The target is a bacterial MobA-like NTP transferase domain-containing protein.

Target sequence: MSLQSHIAAVILAAGESSRLGKPKQLIQFRGKTLVRRVVDAASEAGCRPILVVLGTERTSHLYSDGLPRVKGRHHEIELITSELKKTGATIVANSNWQCGIGTSIRTGVQHLLDTAPGVEATVLLACDQPFVDRAVLDGLMTLYHETLKPIVAASYAGTLGVPALFDRSLLPELLRLDDSAGAKSTILSNRDQVAEFPFPEGKVDIDTAEDWQRFCCSKE

Starting minibinder sequence: DPDYREFLEFMVEKFGRANSEQNRRLLARLRRIAEADPAVRAEWIRRFRADPGGASRDIMRELLAQ

The predicted pose of the binder on its target:
Amino acid sequence: MSLQSHIAAVILAAGESSRLGKPKQLIQFRGKTLVRRVVDAASEAGCRPILVVLGTERTSHLYSDGLPRVKGRHHEIELITSELKKTGATIVANSNWQCGIGTSIRTGVQHLLDTAPGVEATVLLACDQPFVDRAVLDGLMTLYHETLKPIVAASYAGTLGVPALFDRSLLPELLRLDDSAGAKSTILSNRDQVAEFPFPEGKVDIDTAEDWQRFCCSKE
Amino acid sequence: DPDYREFLEFMVEKFGRANSEQNRRLLARLRRIAEADPAVRAEWIRRFRADPGGASRDIMRELLAQ
């Protein structure tokens, strides 16, 4: 009898990089891009399926008077897609990503339910937290089984957030998120059903030059 | 009963980690109920066969809520 977990991973990777002139998802840390690092962590932890939600332009967009739609956005998606080509990850397109992170969560969760209805739970991940690795994901899954709680959320910087695991019973609530709401909204609404996973390194993300410089100088 | 043995082995392996006293207590109670009540055992096995991941957790949560 197999104890193989049917826990999916939904990686939220729709954001733009506005500070470095290139897609944040493709910034390298310790020899791998951020998006590849989080996909590899999910794969190593046994997550399946692994979905990567990317922001796309709406298909009905036409060039308007005076300004073409950003060619670089389409090119960015092609580069990220190419980076993930040899992985087992599935790319899920979100044309409403600029309306807020809730649109990306809903898009990923809807795709998961449409294509893998037998999934037990999913982890929600950002691609910009470089210290998320297999051990972090294993820790979430361990608490999920040990506590029988339907939500396991990372605890850092005085708050709860991603990476976070949601039992399938919570997926309908994630589908009802407002456009601007994130996973934290669902976590806090169900506080009594949350197991906390201490992850102090989760407070670090790649959003500033200081963060980037700190990671470039890290021994690990 | 080989169906019950398979079910019990799955439950013990998935939930029976040494560092979860709660789950050990729930698994002991699960065993007592299943061995005392063939109708409950049969229903648990039916649910388990239809959805091993989901039903296994649902059964544990139902025991916890009692």

All structures and binding outcomes described here are computational estimates, and none has been measured.

## Mutant 1: Met60 and Arg61

The binder takes two swaps, methionine 60 to arginine and arginine 61 to asparagine. Met60 rests against target Leu148, whose backbone accepts a hydrogen bond from Arg61. The mutant's affinity is estimated to be far below that of the starting design, which remains the current lead. No reliable bound arrangement emerges. Disrupting the contacts around Leu148 may be responsible, but neither swap is isolated.

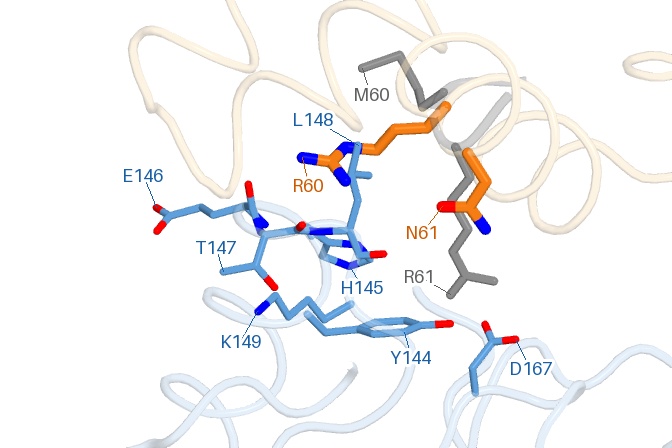
Methionine 60 to arginine and arginine 61 to asparagine, overlaid on the earlier pose, with old side chains gray, new ones orange and target residues, including Leu148, blue. Throughout, dashed lines are the polar contacts of just the one model drawn; some don't hold up in repeat predictions, and the text doesn't count them.

## Mutant 2: Asn23

Swapping asparagine 23 to tryptophan alters a binder residue that hydrogen-bonds to the backbone of target His145. Predicted association deteriorates sharply, and the swap is dropped. The binder cannot be placed with confidence, perhaps because a bulky indole cannot reproduce the small amide's bond.

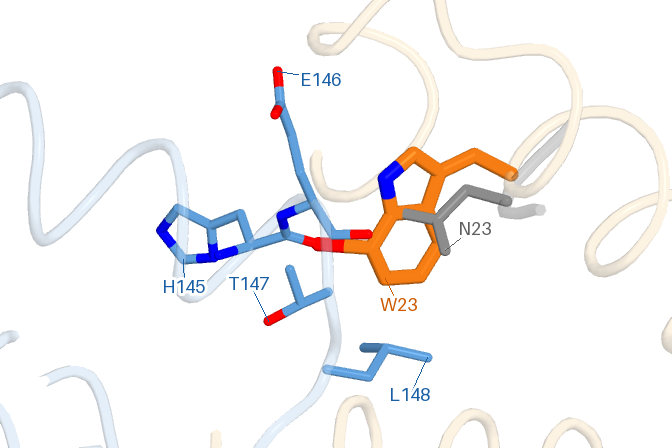
Asparagine 23 to tryptophan, beside target residues His145 through Leu148.

## Mutant 3: Asp51

Aspartate 51 to alanine changes a binder loop residue that only grazes target Arg168. The computed result is much weaker binding, so aspartate stays. The mutant's position is uncertain. Lost charge attraction may contribute, although so faint a contact hardly explains the effect.

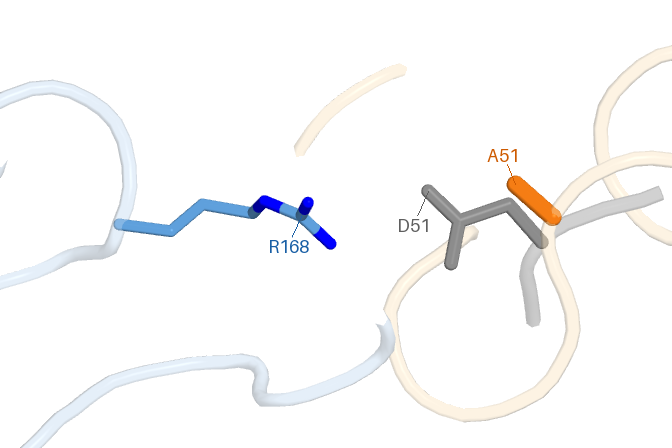
Aspartate 51 to alanine, overlaid on the earlier pose near target Arg168.

## Mutant 4: Glu6

In the binder's first helix, glutamate 6 to methionine replaces a residue that brushes target Met1. Assessed in silico, the swap looks neutral and is not kept. Met6 finds no persistent partner, suggesting that this position contributes little in the starting design.

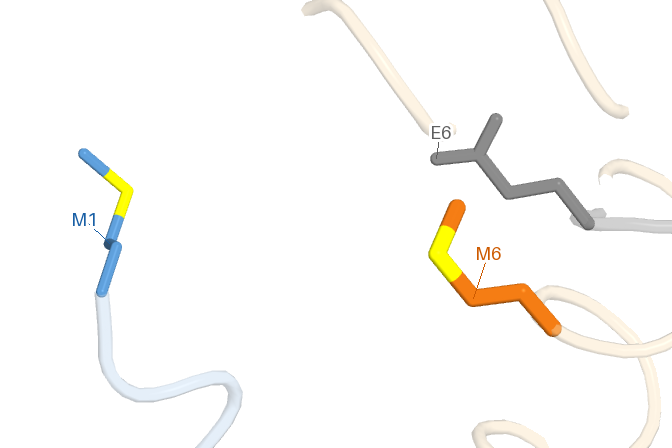
Glutamate 6 to methionine, near target Met1.

## Mutant 5: Phe7

Phenylalanine 7 to leucine alters the next binder residue, which has no stable contact with the target. Affinity is estimated to be close to that of the current lead, which is retained. Leu7 is equally disengaged and probably preserves the position's hydrophobic character.

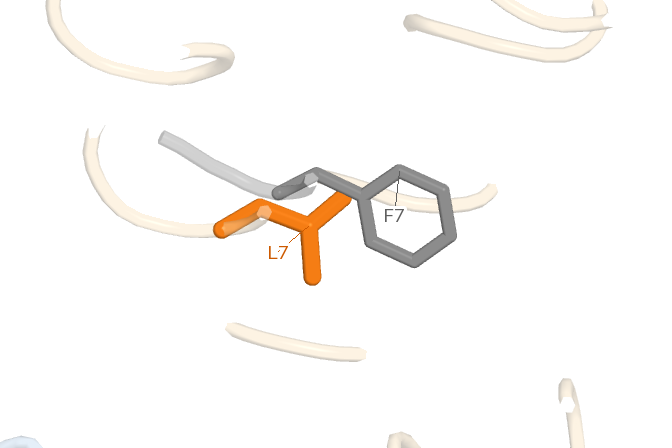
Phenylalanine 7 to leucine, with no target residue near enough to show.

## Mutant 6: Phe48

Phenylalanine 48 to glycine removes a ring in the binder's third helix that lightly touches target Met1. Modelled association improves, and this mutant becomes the current lead. Gly48 only skims target Leu3, but contacts appear elsewhere: binder Glu6 hydrogen-bonds to the backbone of target Ser2, binder Lys14 to target Ser5, and binder Arg49 lies against Leu3. Removing the ring may let the target's N-terminal segment settle against the binder.

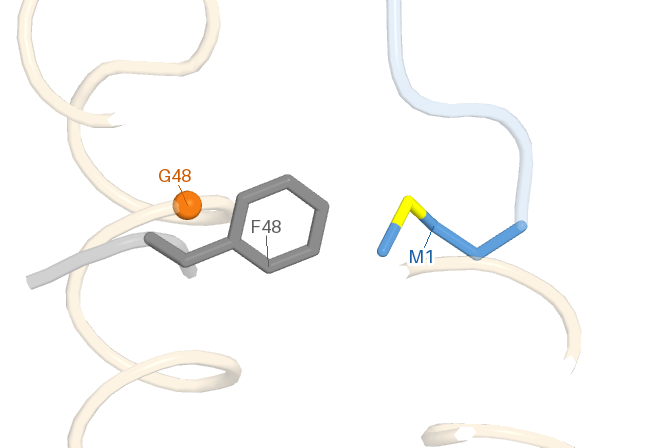
Phenylalanine 48 to glycine, near target Met1.

## Mutant 7: Lys14 and Phe15

Lysine 14 to asparagine accompanies phenylalanine 15 to glycine in the binder's first helix. Lys14 forms a salt bridge with target Glu120 and contacts target Ser5 and His145, while Phe15 covers target His145 and Leu148. The prediction is a large loss of binding, and both swaps are discarded. No dependable pose results. Losing the charge pair, the aromatic packing or helix stability could each contribute.

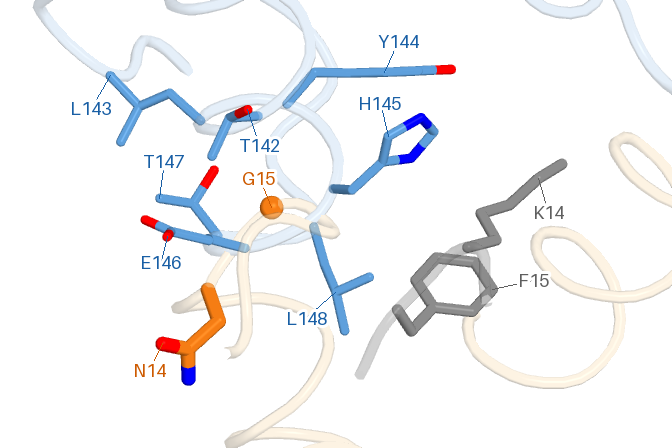
Lysine 14 to asparagine and phenylalanine 15 to glycine, overlaid on the earlier pose near target His145 and Leu148.

## Mutant 8: Glu6 and Gly53

This mutant pairs glutamate 6 to arginine with glycine 53 to aspartate. Binder Glu6 now hydrogen-bonds to the backbone of target Ser2 and Leu3, and binder Gly53 grazes target Ser5 and Glu120. In silico, the pair looks like a major setback and is rejected. Its placement is unresolved. Arginine may forfeit the backbone bonds, or aspartate may crowd the site and repel Glu120.

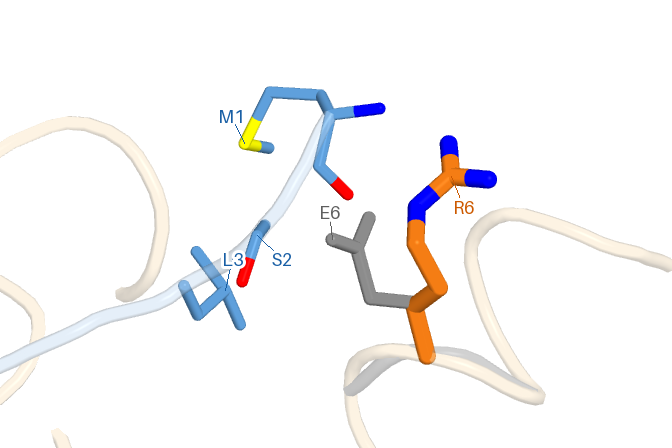
Glutamate 6 to arginine, overlaid on the earlier pose beside target Met1, Ser2 and Leu3.

## Mutant 9: Leu26 and Arg57

Leucine 26 to tyrosine comes with arginine 57 to valine. Binder Leu26 scarcely reaches target Leu148. Arg57, in the binder's fourth helix, lies against target Glu120, Tyr144 and Leu148, hydrogen-bonds to the nearby backbone, and forms a salt bridge with target Asp167. Estimated affinity falls far below that of the current lead, which stands. Without a trustworthy pose, the cause could be either the added bulk at position 26 or valine's short reach at 57.

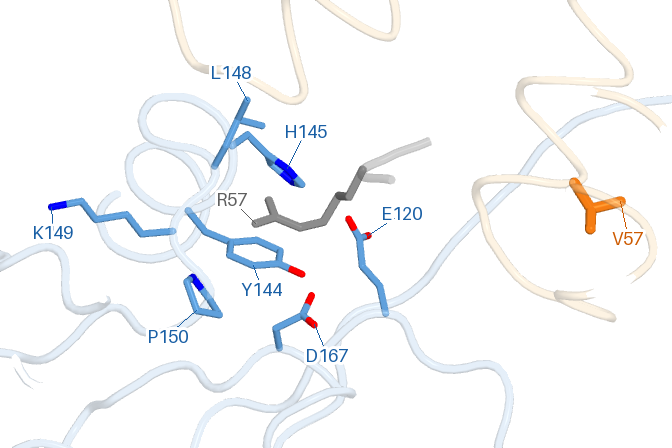
Arginine 57 to valine, overlaid on the earlier pose near target Tyr144, Leu148 and Asp167.

## Mutant 10: Lys14 and Leu64

The swaps are lysine 14 to arginine and leucine 64 to methionine. Binder Lys14 engages target Ser5, Glu120 and His145, whereas binder Leu64 just meets target Leu148. Predicted association deteriorates greatly, and neither is kept. Arg14 retains the Glu120 salt bridge and hydrogen-bonds to His145 but loses Ser5, while Met64 settles against Leu148. Lysine may fit its site better, though these contacts do not explain so large a decline.

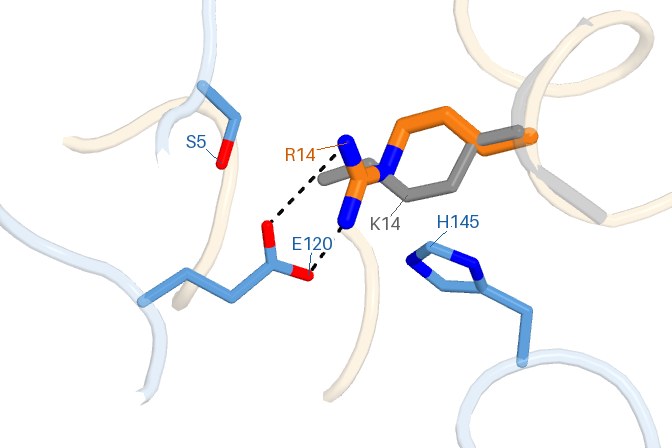
Lysine 14 to arginine, among target Ser5, Glu120 and His145.

## Mutant 11: Phe15 and Arg57

Phenylalanine 15 to tyrosine is combined with arginine 57 to tyrosine. Both original binder residues touch target Leu148, with Phe15 also on target His145 and Arg57 holding its polar network. The computed outcome is far poorer binding, leaving the current lead unchanged. No convincing complex is found. Either the added hydroxyl at 15 or the rigid ring at 57 might crowd this patch.

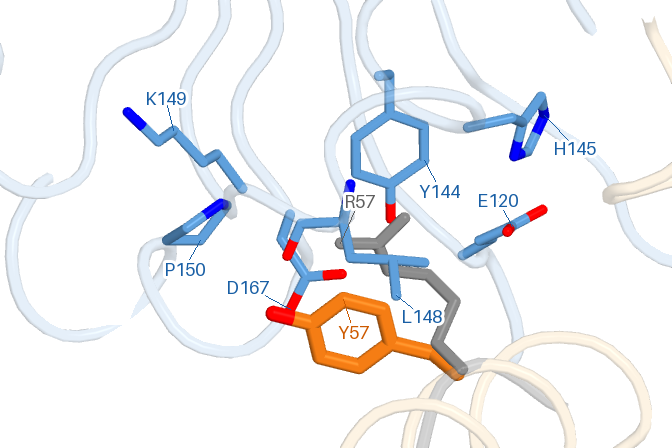
Arginine 57 to tyrosine, overlaid on the earlier pose near target Tyr144, Leu148 and Asp167.

## Mutant 12: Arg61

Arginine 61 to lysine changes a binder residue that, in the current lead, only brushes target Leu148. Evaluated in silico, it looks like a step down and is set aside. Lys61 leans on Leu148, but binder Ser20 loses its hydrogen bond to the backbone of target Glu146. A small shift of the binder may offset the local gain.

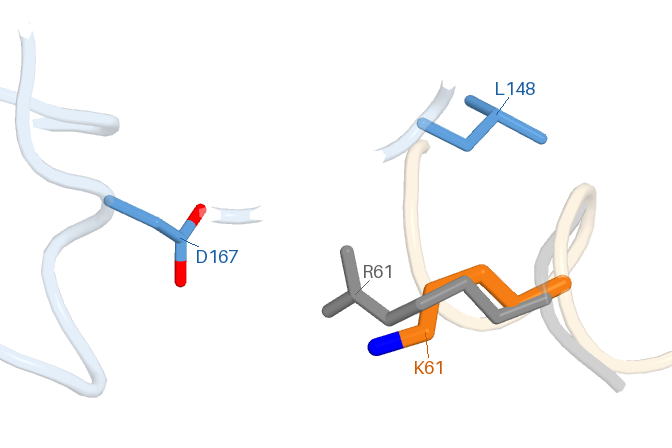
Arginine 61 to lysine, beside target Leu148 and Asp167.

## Mutant 13: Asp51

Aspartate 51 to glutamate lengthens a binder side chain that now forms a salt bridge with target Arg168. Affinity is estimated to be much lower than that of the current lead, so aspartate remains. The new contacts cannot be assigned. Since alanine also fares badly, this loop probably depends on aspartate's geometry, with charge alone being insufficient.

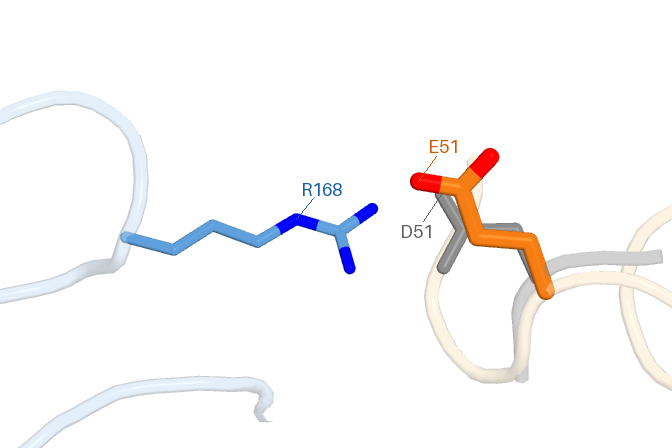
Aspartate 51 to glutamate, overlaid on the earlier pose near target Arg168.

## Mutant 14: Gly53

Glycine 53 to arginine adds a long side chain where the binder skims target Ser5 and Glu120. Modelled association weakens severely, and glycine is retained. No well-defined pose emerges. The position may lack room for a large side chain, which would also fit the aspartate in mutant 8.

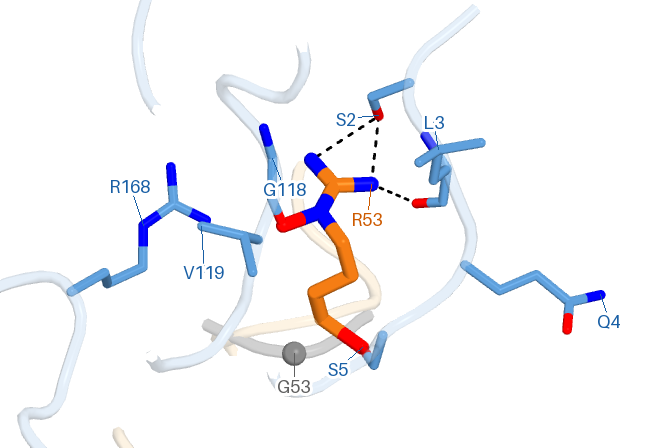
Glycine 53 to arginine, near target Ser5, Gly118, Val119 and Arg168.

## Mutant 15: Gly48 and Arg57

Glycine 48 to alanine is paired with arginine 57 to isoleucine. Binder Gly48 grazes target Leu3, while binder Arg57 bonds to target Tyr144, Leu148, Lys149 and Asp167. The prediction is stronger binding, and both swaps enter the current lead.

Ala48 now nestles against Leu3, and Ile57 gives up the polar network but still packs against Tyr144 and Leu148. Binder Gln22 gains a hydrogen bond to the backbone of target Glu146 as binder Ser20 loses one, and binder Lys14 and Arg61 press closer to target Glu120 and Leu148, respectively. Alanine may fill a small gap and steady its helix, while isoleucine may fit better than valine or tyrosine. Neither swap can be credited alone.

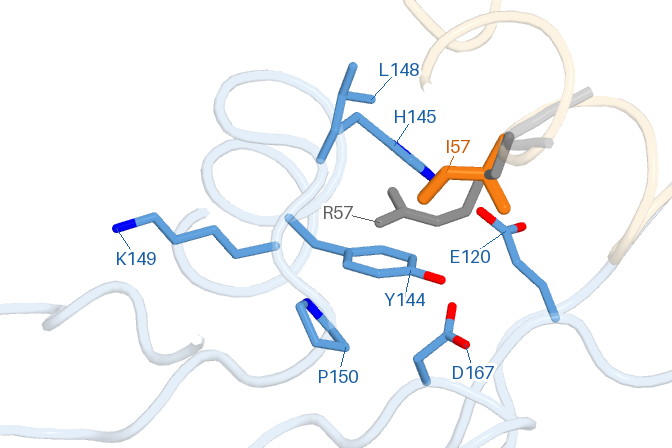
Arginine 57 to isoleucine, beside target Tyr144, Leu148 and Asp167.

## The resulting design

Mutant 15 is the best design overall and is predicted to bind far better than the starting sequence. Its net swaps are phenylalanine 48 to alanine and arginine 57 to isoleucine.

Final sequence: DPDYREFLEFMVEKFGRANSEQNRRLLARLRRIAEADPAVRAEWIRRARADPGGASIDIMRELLAQ

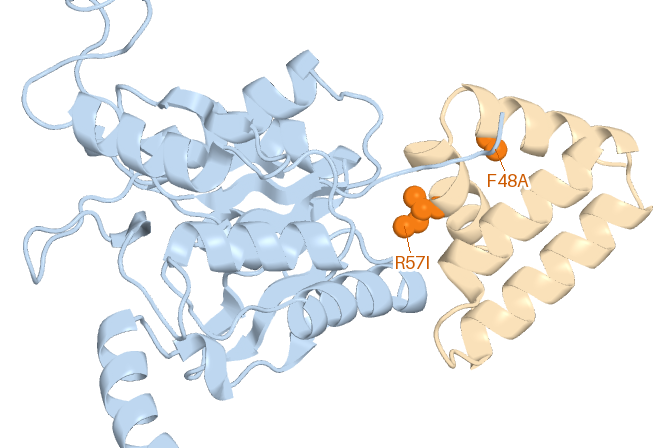
The final complex, with the target pale blue, the binder pale orange and the side chains that differ from the start as orange spheres.

The predictions favor a binder that engages two regions of the target. At the N-terminal segment, binder Phe7, Phe10, Ala48 and Arg49 surround target Leu3, while binder Glu6 bonds to the backbone. A small residue at position 48 appears to make room for this arrangement. Around target Tyr144 to Leu148, binder Phe15, Ile57 and Met60 supply hydrophobic packing, and binder Gln22, Asn23 and Arg61 hydrogen-bond to the target backbone. Complementary charges complete the interface, with binder Lys14, Asp51 and Arg61 pairing with target Glu120, Arg168 and Asp167, respectively.

The predictions disfavor bulky residues at binder positions 23, 48 and 53, and even charge-preserving swaps at 51 and 61. They also support keeping binder Lys14, Phe15 and Met60, although that evidence comes only from paired swaps. At position 57, an extensive polar network appears dispensable when isoleucine maintains the packing, at least alongside Ala48.